Interviewer: The target is a putative gamma-glutamylcyclotransferase from Betaproteobacteria bacterium.

Target sequence: MIVDQSETGGRINVFTYGSLMLSFVFQRVAGRCPESIEAILDDWRRVRVDNETFPAAVPADGERVRGILWLGLSAHEIARLDQFEGEHYRRVTVRVRDFSGEDYAAEVYQWSRTDGLINEPWDIDWFKTVGIKDFSSKYL

Starting nanobody, numbered sequentially: EVQLVESGGGVVQPGGSLRLSCVASRILSDDQLMAWYRQTPGNQRDWLATIIDPELKYYADSVKGRFTVSRDNAKNTVYLQMNSLRPEDTALYYCRDEVTEYWGQGTLVTVSS

Predicted starting complex, target first:
């Protein structure tokens, strides 16, 4: 029998590019606000979701997404994030880099549908100033 | 560029109260996303509270029911009312403008008998 030796027994990093970049959102969903750093996910793009305030991300050669890398999550915390993201996203493993160029394995929530996206960049500053109120009322 | 200045920290006994203030150097909008954090030596800053508007406020579990965030836009000020203080609330307290991501310089709160 081959024993699966998980990486850390619950030390999983998560790269976030939308609402979960905000500490209060992350803590509300995951139950804890772990250590975090700014990071870049290369060869992906962040776009608008039709009729929603939050974004989606999909692979896209030559593009990049700046986001937040949350460090050292437990399996329980990951399960809470999975439940929050729901069926429209699936969690996949990627490599992200910090601003010094150091590389990390991380999980990211990729849009899992073939439809529902608007091919326009999602604006984090708009979200923080305009979208956040409706988002928080509806989903938090 | 927004500059933020925290004040109101000090020494208080357990069970006591303090009100922290965060004054912005530039006019804050009614919908400016503002937050409070605290930091103990050797640790990262911990999120405590966020205010979106007077009806939409969020708190970390560790302070919920004891701390209240509020704002007075006429004074460009965000407040953190801290009640039922405990020794573990001893920390350097920061406000943050989450839109611009600027931090204040912090104000020290010490809770000791």
């Amino acid at each position: 029998m081959i024993v699966d030796q998980s990486e850390t027994g619950g030390r999983i990093n998560v790269f976030t590019y939308g609402s979960l970049m905000l500490s209060f959102v992350f803590q509300r969903v995951a139950g804890r606000c772990p250590e975090s750093i700014e990071a870049i996910l290369d060869d992906w793009r962040r776009v608008r979701v039709d009729n929603e305030t939050f974004p989606a991300a999909v692979p896209a050669d030559g593009e990049r997404v700046r986001g937040i890398l949350w460090l050292g999550l437990s399996a329980h915390e990951i399960a809470r994030l999975d439940q929050f993201e729901g069926e429209h996203y699936r969690r996949v493993t990627v490599r992200v880099r910090d601003f010094s160029g150091e590389d990390y394995a991380a999980e990211v929530y990729q849009w899992s549908r073939t439809d529902g996206l608007i091919n326009e960049p999602w604006d984090i500053d708009w979200f923080k100033t305009v979208g956040i109120k409706d988002f928080s009322s509806k989903y938090l | 560029e927004v500059q933020l200045v925290e004040s109101g920290g000090g020494v208080v006994q357990p069970g006591g109260s303090l009100r922290l203030s965060c004054v912005a150097s530039r006019i804050l909008s009614d919908d400016q996303l503002m937050a409070w954090y605290r930091q103990t030596p050797g640790n990262q800053r911990d999120w405590l509270a966020t205010i979106i508007d007077p009806e939409l406020k969020y708190y970390a579990d560790s302070v919920k029911g004891r701390f209240t965030v509020s704002r007075d836009n006429a004074k460009n000020t965000v407040y953190l009312q801290m009640n039922s203080l405990r020794p573990e609330d001893t920390a350097l307290y920061y406000c943050r403008d989450e839109v611009t991501e600027y931090w204040g310089q912090g104000t020290l709160v010490t809770v000791s008998s």

Designer: Nothing here is measured; all structures and effects on binding are computed predictions.

Interviewer: The first step combines Y58H in CDR2 with V99F in CDR3. Y58 touches the target's F24, R28, S136 and L140, and V99 rests on its K128 and T129.

Designer: The pair is predicted to destabilize the complex greatly. H58 keeps target F24 and S136 but loses R28 and L140, while F99 adds target D125. Histidine may be too polar here, or phenylalanine too bulky.

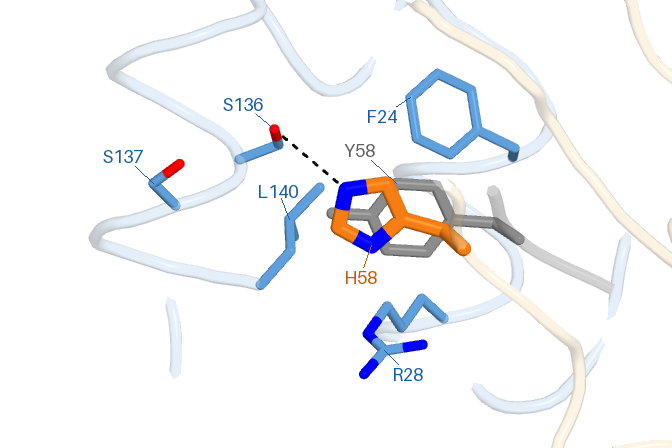
Y58H near target F24, R28, S136 and L140, with the old side chain gray, the new orange and the target blue. Each close-up shows one of several predicted models, with close polar atoms joined by dashes; some don't hold up in repeat predictions, and the text doesn't count them.

Interviewer: What about Y58H with L33V? L33, in CDR1, lies against target F24 and K128.

Designer: Predicted binding diminishes sharply. V33 only grazes the target, and H58 loses F24, so thinner cover on that aromatic ring may be responsible.

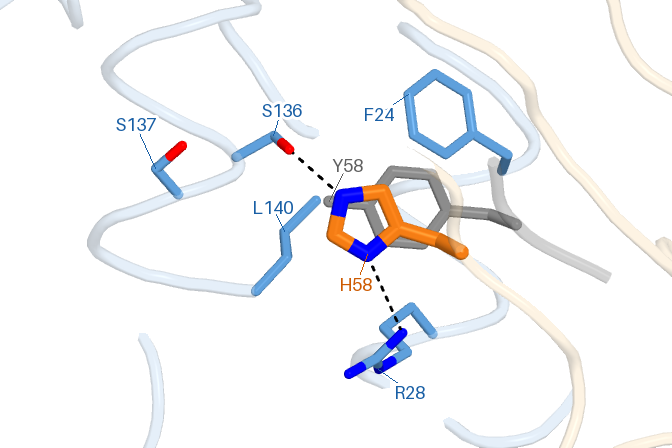
Y58H beside target F24, S136 and L140.

Interviewer: Next come E98Y and V99P in CDR3. E98's backbone hydrogen-bonds to target K128, which V99 also touches.

Designer: They are predicted to destabilize the complex severely. The binder shifts, Y98 and P99 meet target I68 and W70, and E101 loses its salt bridge to target K128. Proline may distort the loop.

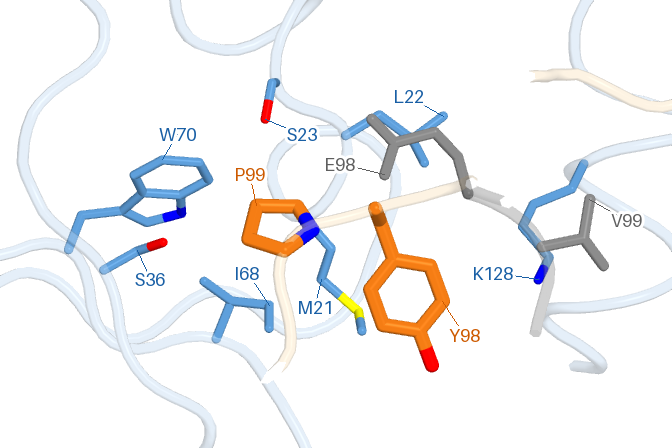
E98Y and V99P near target I68, W70 and K128, with the old binder overlaid on the new pose.

Interviewer: And Y58L alone, giving up tyrosine's hydrogen bond to the target's S136 backbone?

Designer: That is predicted to boost binding, and it becomes the reference. L58 packs against target F24 and L140, W47 gains contact with target R28, and the backbones of W47 and Y59 hydrogen-bond to target Q27 and R28. A smaller hydrophobic side chain probably lets this edge settle closer.

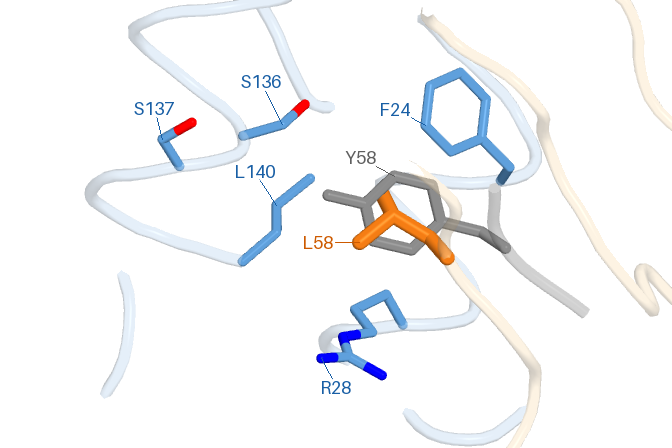
Y58L among target F24, R28, S136 and L140.

Interviewer: D31E lengthens a CDR1 residue that just brushes target T129.

Designer: Predicted binding holds steady, and the reference stays. E31 remains marginal, although L56 picks up target S137.

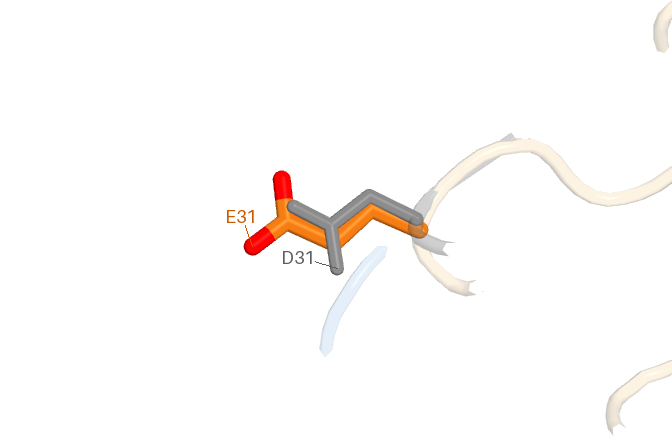
D31E, with no target residue close enough to draw.

Interviewer: Now take Q32Y with E101D. Q32 in CDR1 has no lasting target contact; E101 in CDR3 forms a salt bridge with target K128.

Designer: Together they are predicted to stabilize the complex, and both enter the reference. D101 keeps the bridge and Y32 makes no stable contact, so the contacts don't explain the gain.

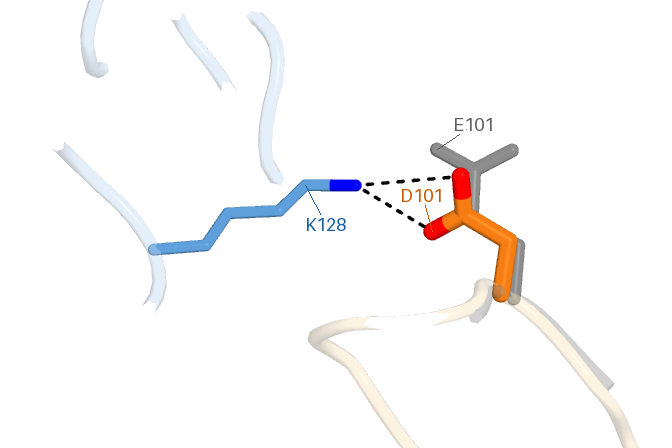
E101D beside target K128.

Interviewer: How about D30S in CDR1 and E55T in CDR2? Neither old residue holds on to the target.

Designer: The complex is predicted to be about as stable, so neither is kept. The replacements also stay clear. Binder K64 no longer sits near the like-charged target R28, with no evident benefit.

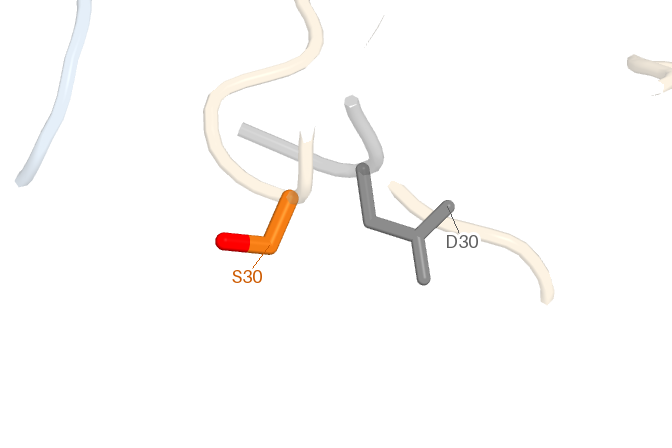
D30S, with no target residue within drawing range.

Interviewer: D31E returns on the present reference, where D31 still grazes target T129.

Designer: Again predicted binding is unchanged, and D31 stays. Glutamate grazes the same residue, suggesting that length matters little at this fringe.

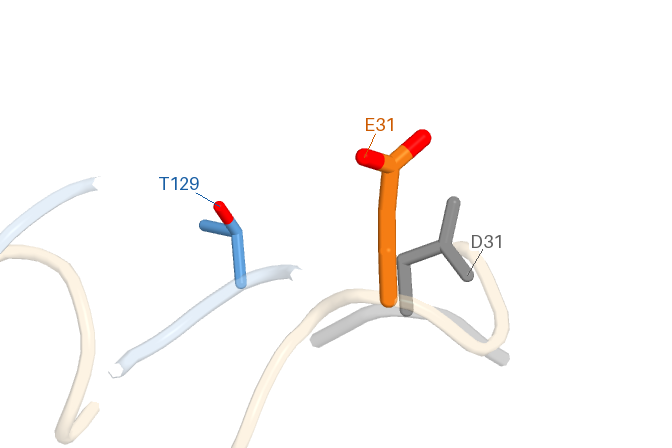
D31E near target T129.

Interviewer: What of L33F with E98V? Both old residues now touch target F24; L33 also meets I132, and E98's backbone bonds to K128.

Designer: A large loss of binding is predicted. No reliable pose emerges, so the new contacts are unknown. Phenylalanine might crowd the site, or valine might disturb CDR3.

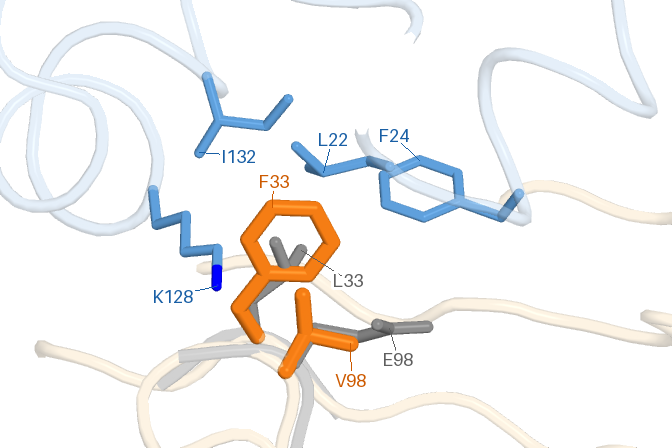
L33F and E98V overlaid on the earlier design's pose, near target F24, K128 and I132.

Interviewer: Then L33V with T50I, in CDR2? Both old side chains rest on target F24.

Designer: Predicted stability hardly moves, and the reference stands. V33 keeps only target I132, while I50 stays on F24. Binder L58 and E98 lose that ring, and D46 loses its hydrogen bond to target Q27. The larger isoleucine may offset the smaller valine.

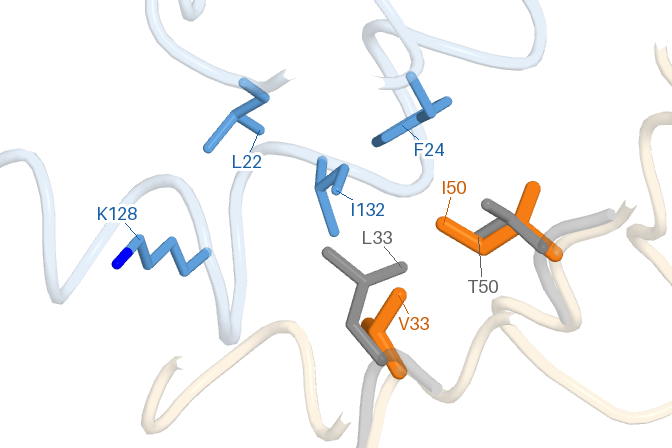
L33V and T50I near target F24 and I132.

Interviewer: Two CDR2 mutations follow, I52V and L58W. I52 contacts target I132 and K133, and L58 contacts F24 and L140.

Designer: These are predicted to diminish binding greatly. V52 loses touch, and W58 trades target L140 for S136. The hydrogen bonds from D46 to target Q27 and Y59 to target R28 vanish, though D31 gains a salt bridge to target K133. Valine may be too short, and tryptophan may push that edge away.

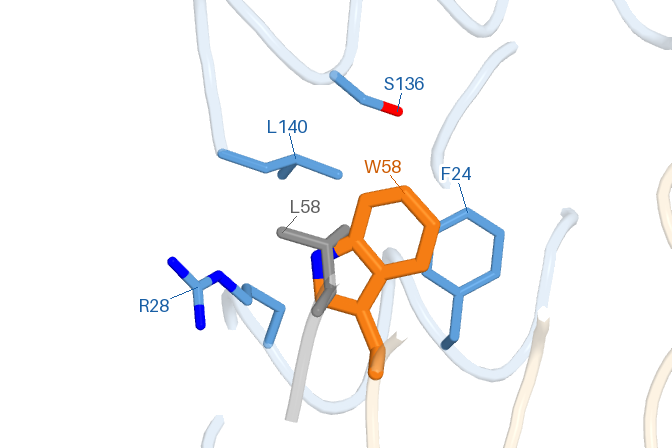
L58W among target F24, R28, S136 and L140.

Interviewer: Consider L33I and T50S, again at two residues lying on target F24.

Designer: The prediction is a strongly destabilized complex. Both replacements keep their partners, but E98 loses its backbone bond to target K128, V99 leaves target T129, and Y37 swaps packing on target S23 for a hydrogen bond. Small shape changes around F24 may carry over to CDR3.

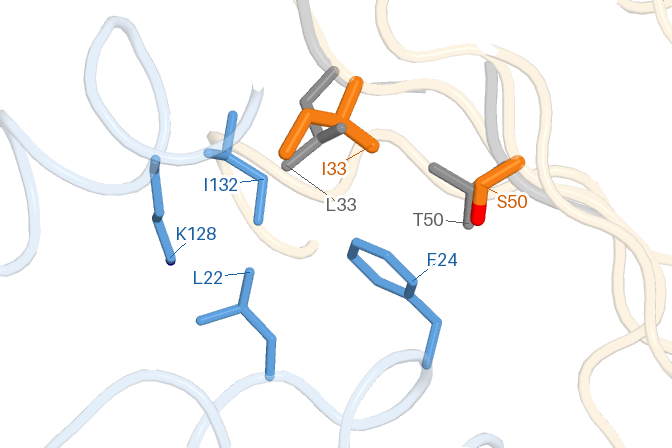
L33I and T50S near target F24, K128 and I132.

Interviewer: D30S now comes with P54G, in CDR2. Neither old residue has a steady partner on the target.

Designer: This step is predicted to boost binding and becomes the reference. Neither new residue makes steady contact, but Y32 now packs on target T129 and E55 forms a salt bridge with target K133. Glycine may let CDR2 relax, though it is never tried alone.

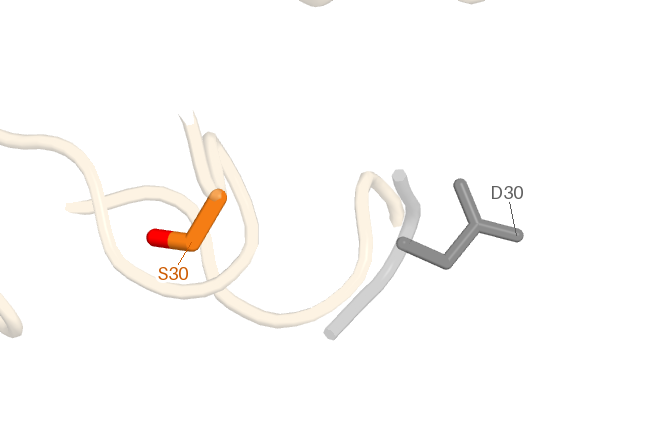
D30S, with the old binder overlaid on the new pose and no target residue near enough to draw.

Interviewer: What does L58V do to the residue touching target F24 and L140?

Designer: It leaves predicted binding about level, and leucine stays. V58 touches target R28 instead, so a compact hydrophobic side chain may matter more here than its exact partners.

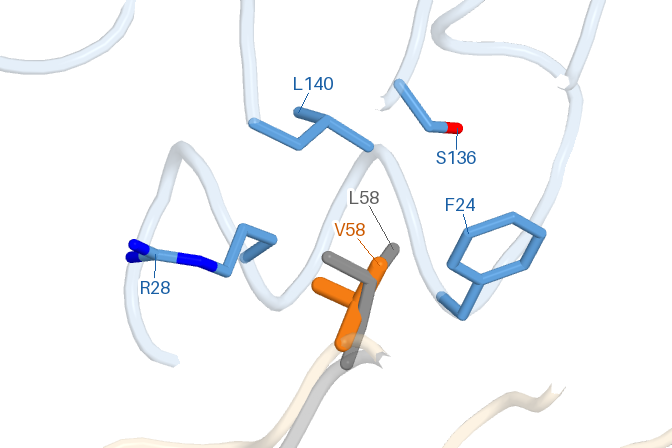
L58V near target F24, R28 and L140.

Interviewer: Next are I52M and D101N. I52 sits against target I132 and K133, and D101 pairs with target K128.

Designer: They are predicted to destabilize the complex substantially. M52 keeps target I132 and exchanges K133 for F24 and S136, while neutral N101 scarcely reaches K128. Binder Y32 and L56 also lose contacts. The missing salt bridge is a plausible cause, but methionine may contribute.

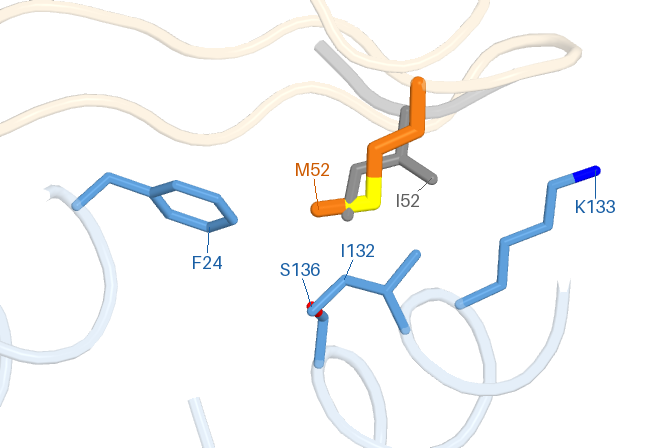
I52M among target F24, I132, K133 and S136.

Interviewer: And Y32I with V99L? Both old residues touch target T129, and V99 also packs on K128 and bonds to it through the backbone.

Designer: Those are predicted to diminish binding. I32 merely brushes target K128, and L99 keeps its packing but loses the hydrogen bond. D53 and L56 lose some packing too. The older shapes probably seat the loops better.

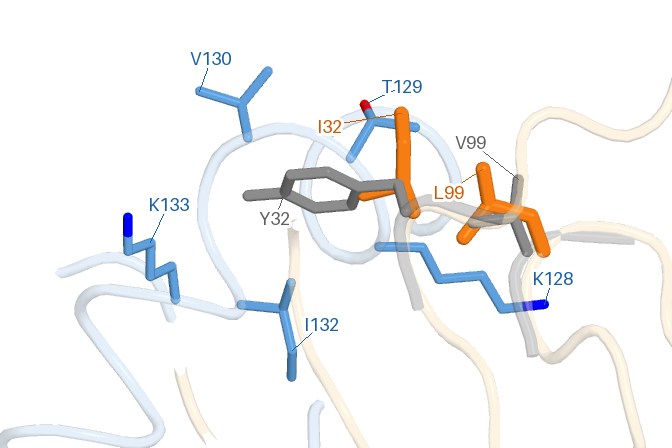
V99L and Y32I near target K128 and T129.

Interviewer: What about L33P with D53W? L33 contacts target F24, K128 and I132, and D53 in CDR2 forms a salt bridge with target K133.

Designer: Predicted binding falls steeply. P33 loses F24 and only skims the other two, and E98's bond to K128 disappears. W53 packs on K133 and hydrogen-bonds to the target's T129 backbone, but cannot pair charges. Lost packing and lost charge could both matter.

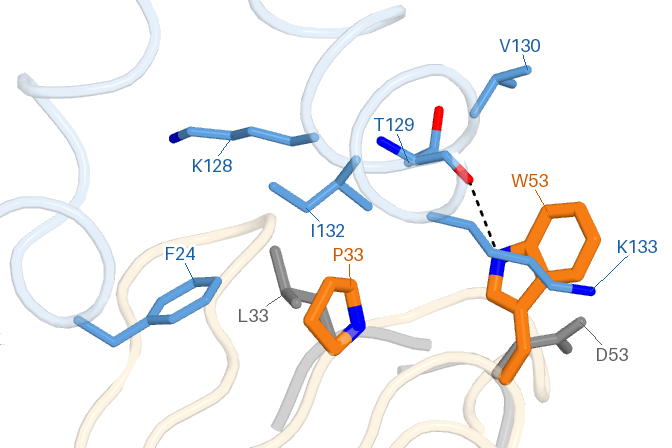
L33P and D53W near target F24, K128, T129 and K133.

Interviewer: Which design comes out best overall?

Designer: The one carrying D30S, Q32Y, P54G, Y58L and E101D. It is predicted to bind far better than the start, with a confidently modelled interface.

Final sequence: EVQLVESGGGVVQPGGSLRLSCVASRILSSDYLMAWYRQTPGNQRDWLATIIDGELKLYADSVKGRFTVSRDNAKNTVYLQMNSLRPEDTALYYCRDEVTDYWGQGTLVTVSS

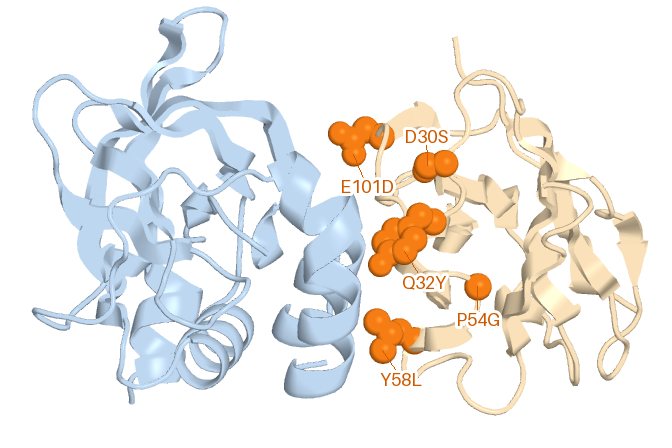
The final complex, target pale blue and binder pale orange, with side chains that differ from the start as orange spheres.

Interviewer: So what does this target want from a binder?

Designer: The predictions favor close, mostly hydrophobic packing around the target's helical F24 and I132, supplied by L33, W47, T50, I52 and L58. Position 58 gives the clearest lesson, with leucine beating tyrosine and valine doing about as well as leucine.

They also favor acidic partners for the target's lysines: D101 for K128, and D53 and E55 for K133. The backbones of E98 and V99 hydrogen-bond to K128, Y32 rests on target T129, and framework D46 and W47 hold target Q27. Position 31 accepts either acid, and glycine at 54 may help indirectly.

The predictions argue against histidine or tryptophan at 58, proline or phenylalanine at 33 or 99, replacing I52 or E98, and removing the charge at 53 or 101. Those warnings all come from paired mutations, so the blame on any one residue is uncertain.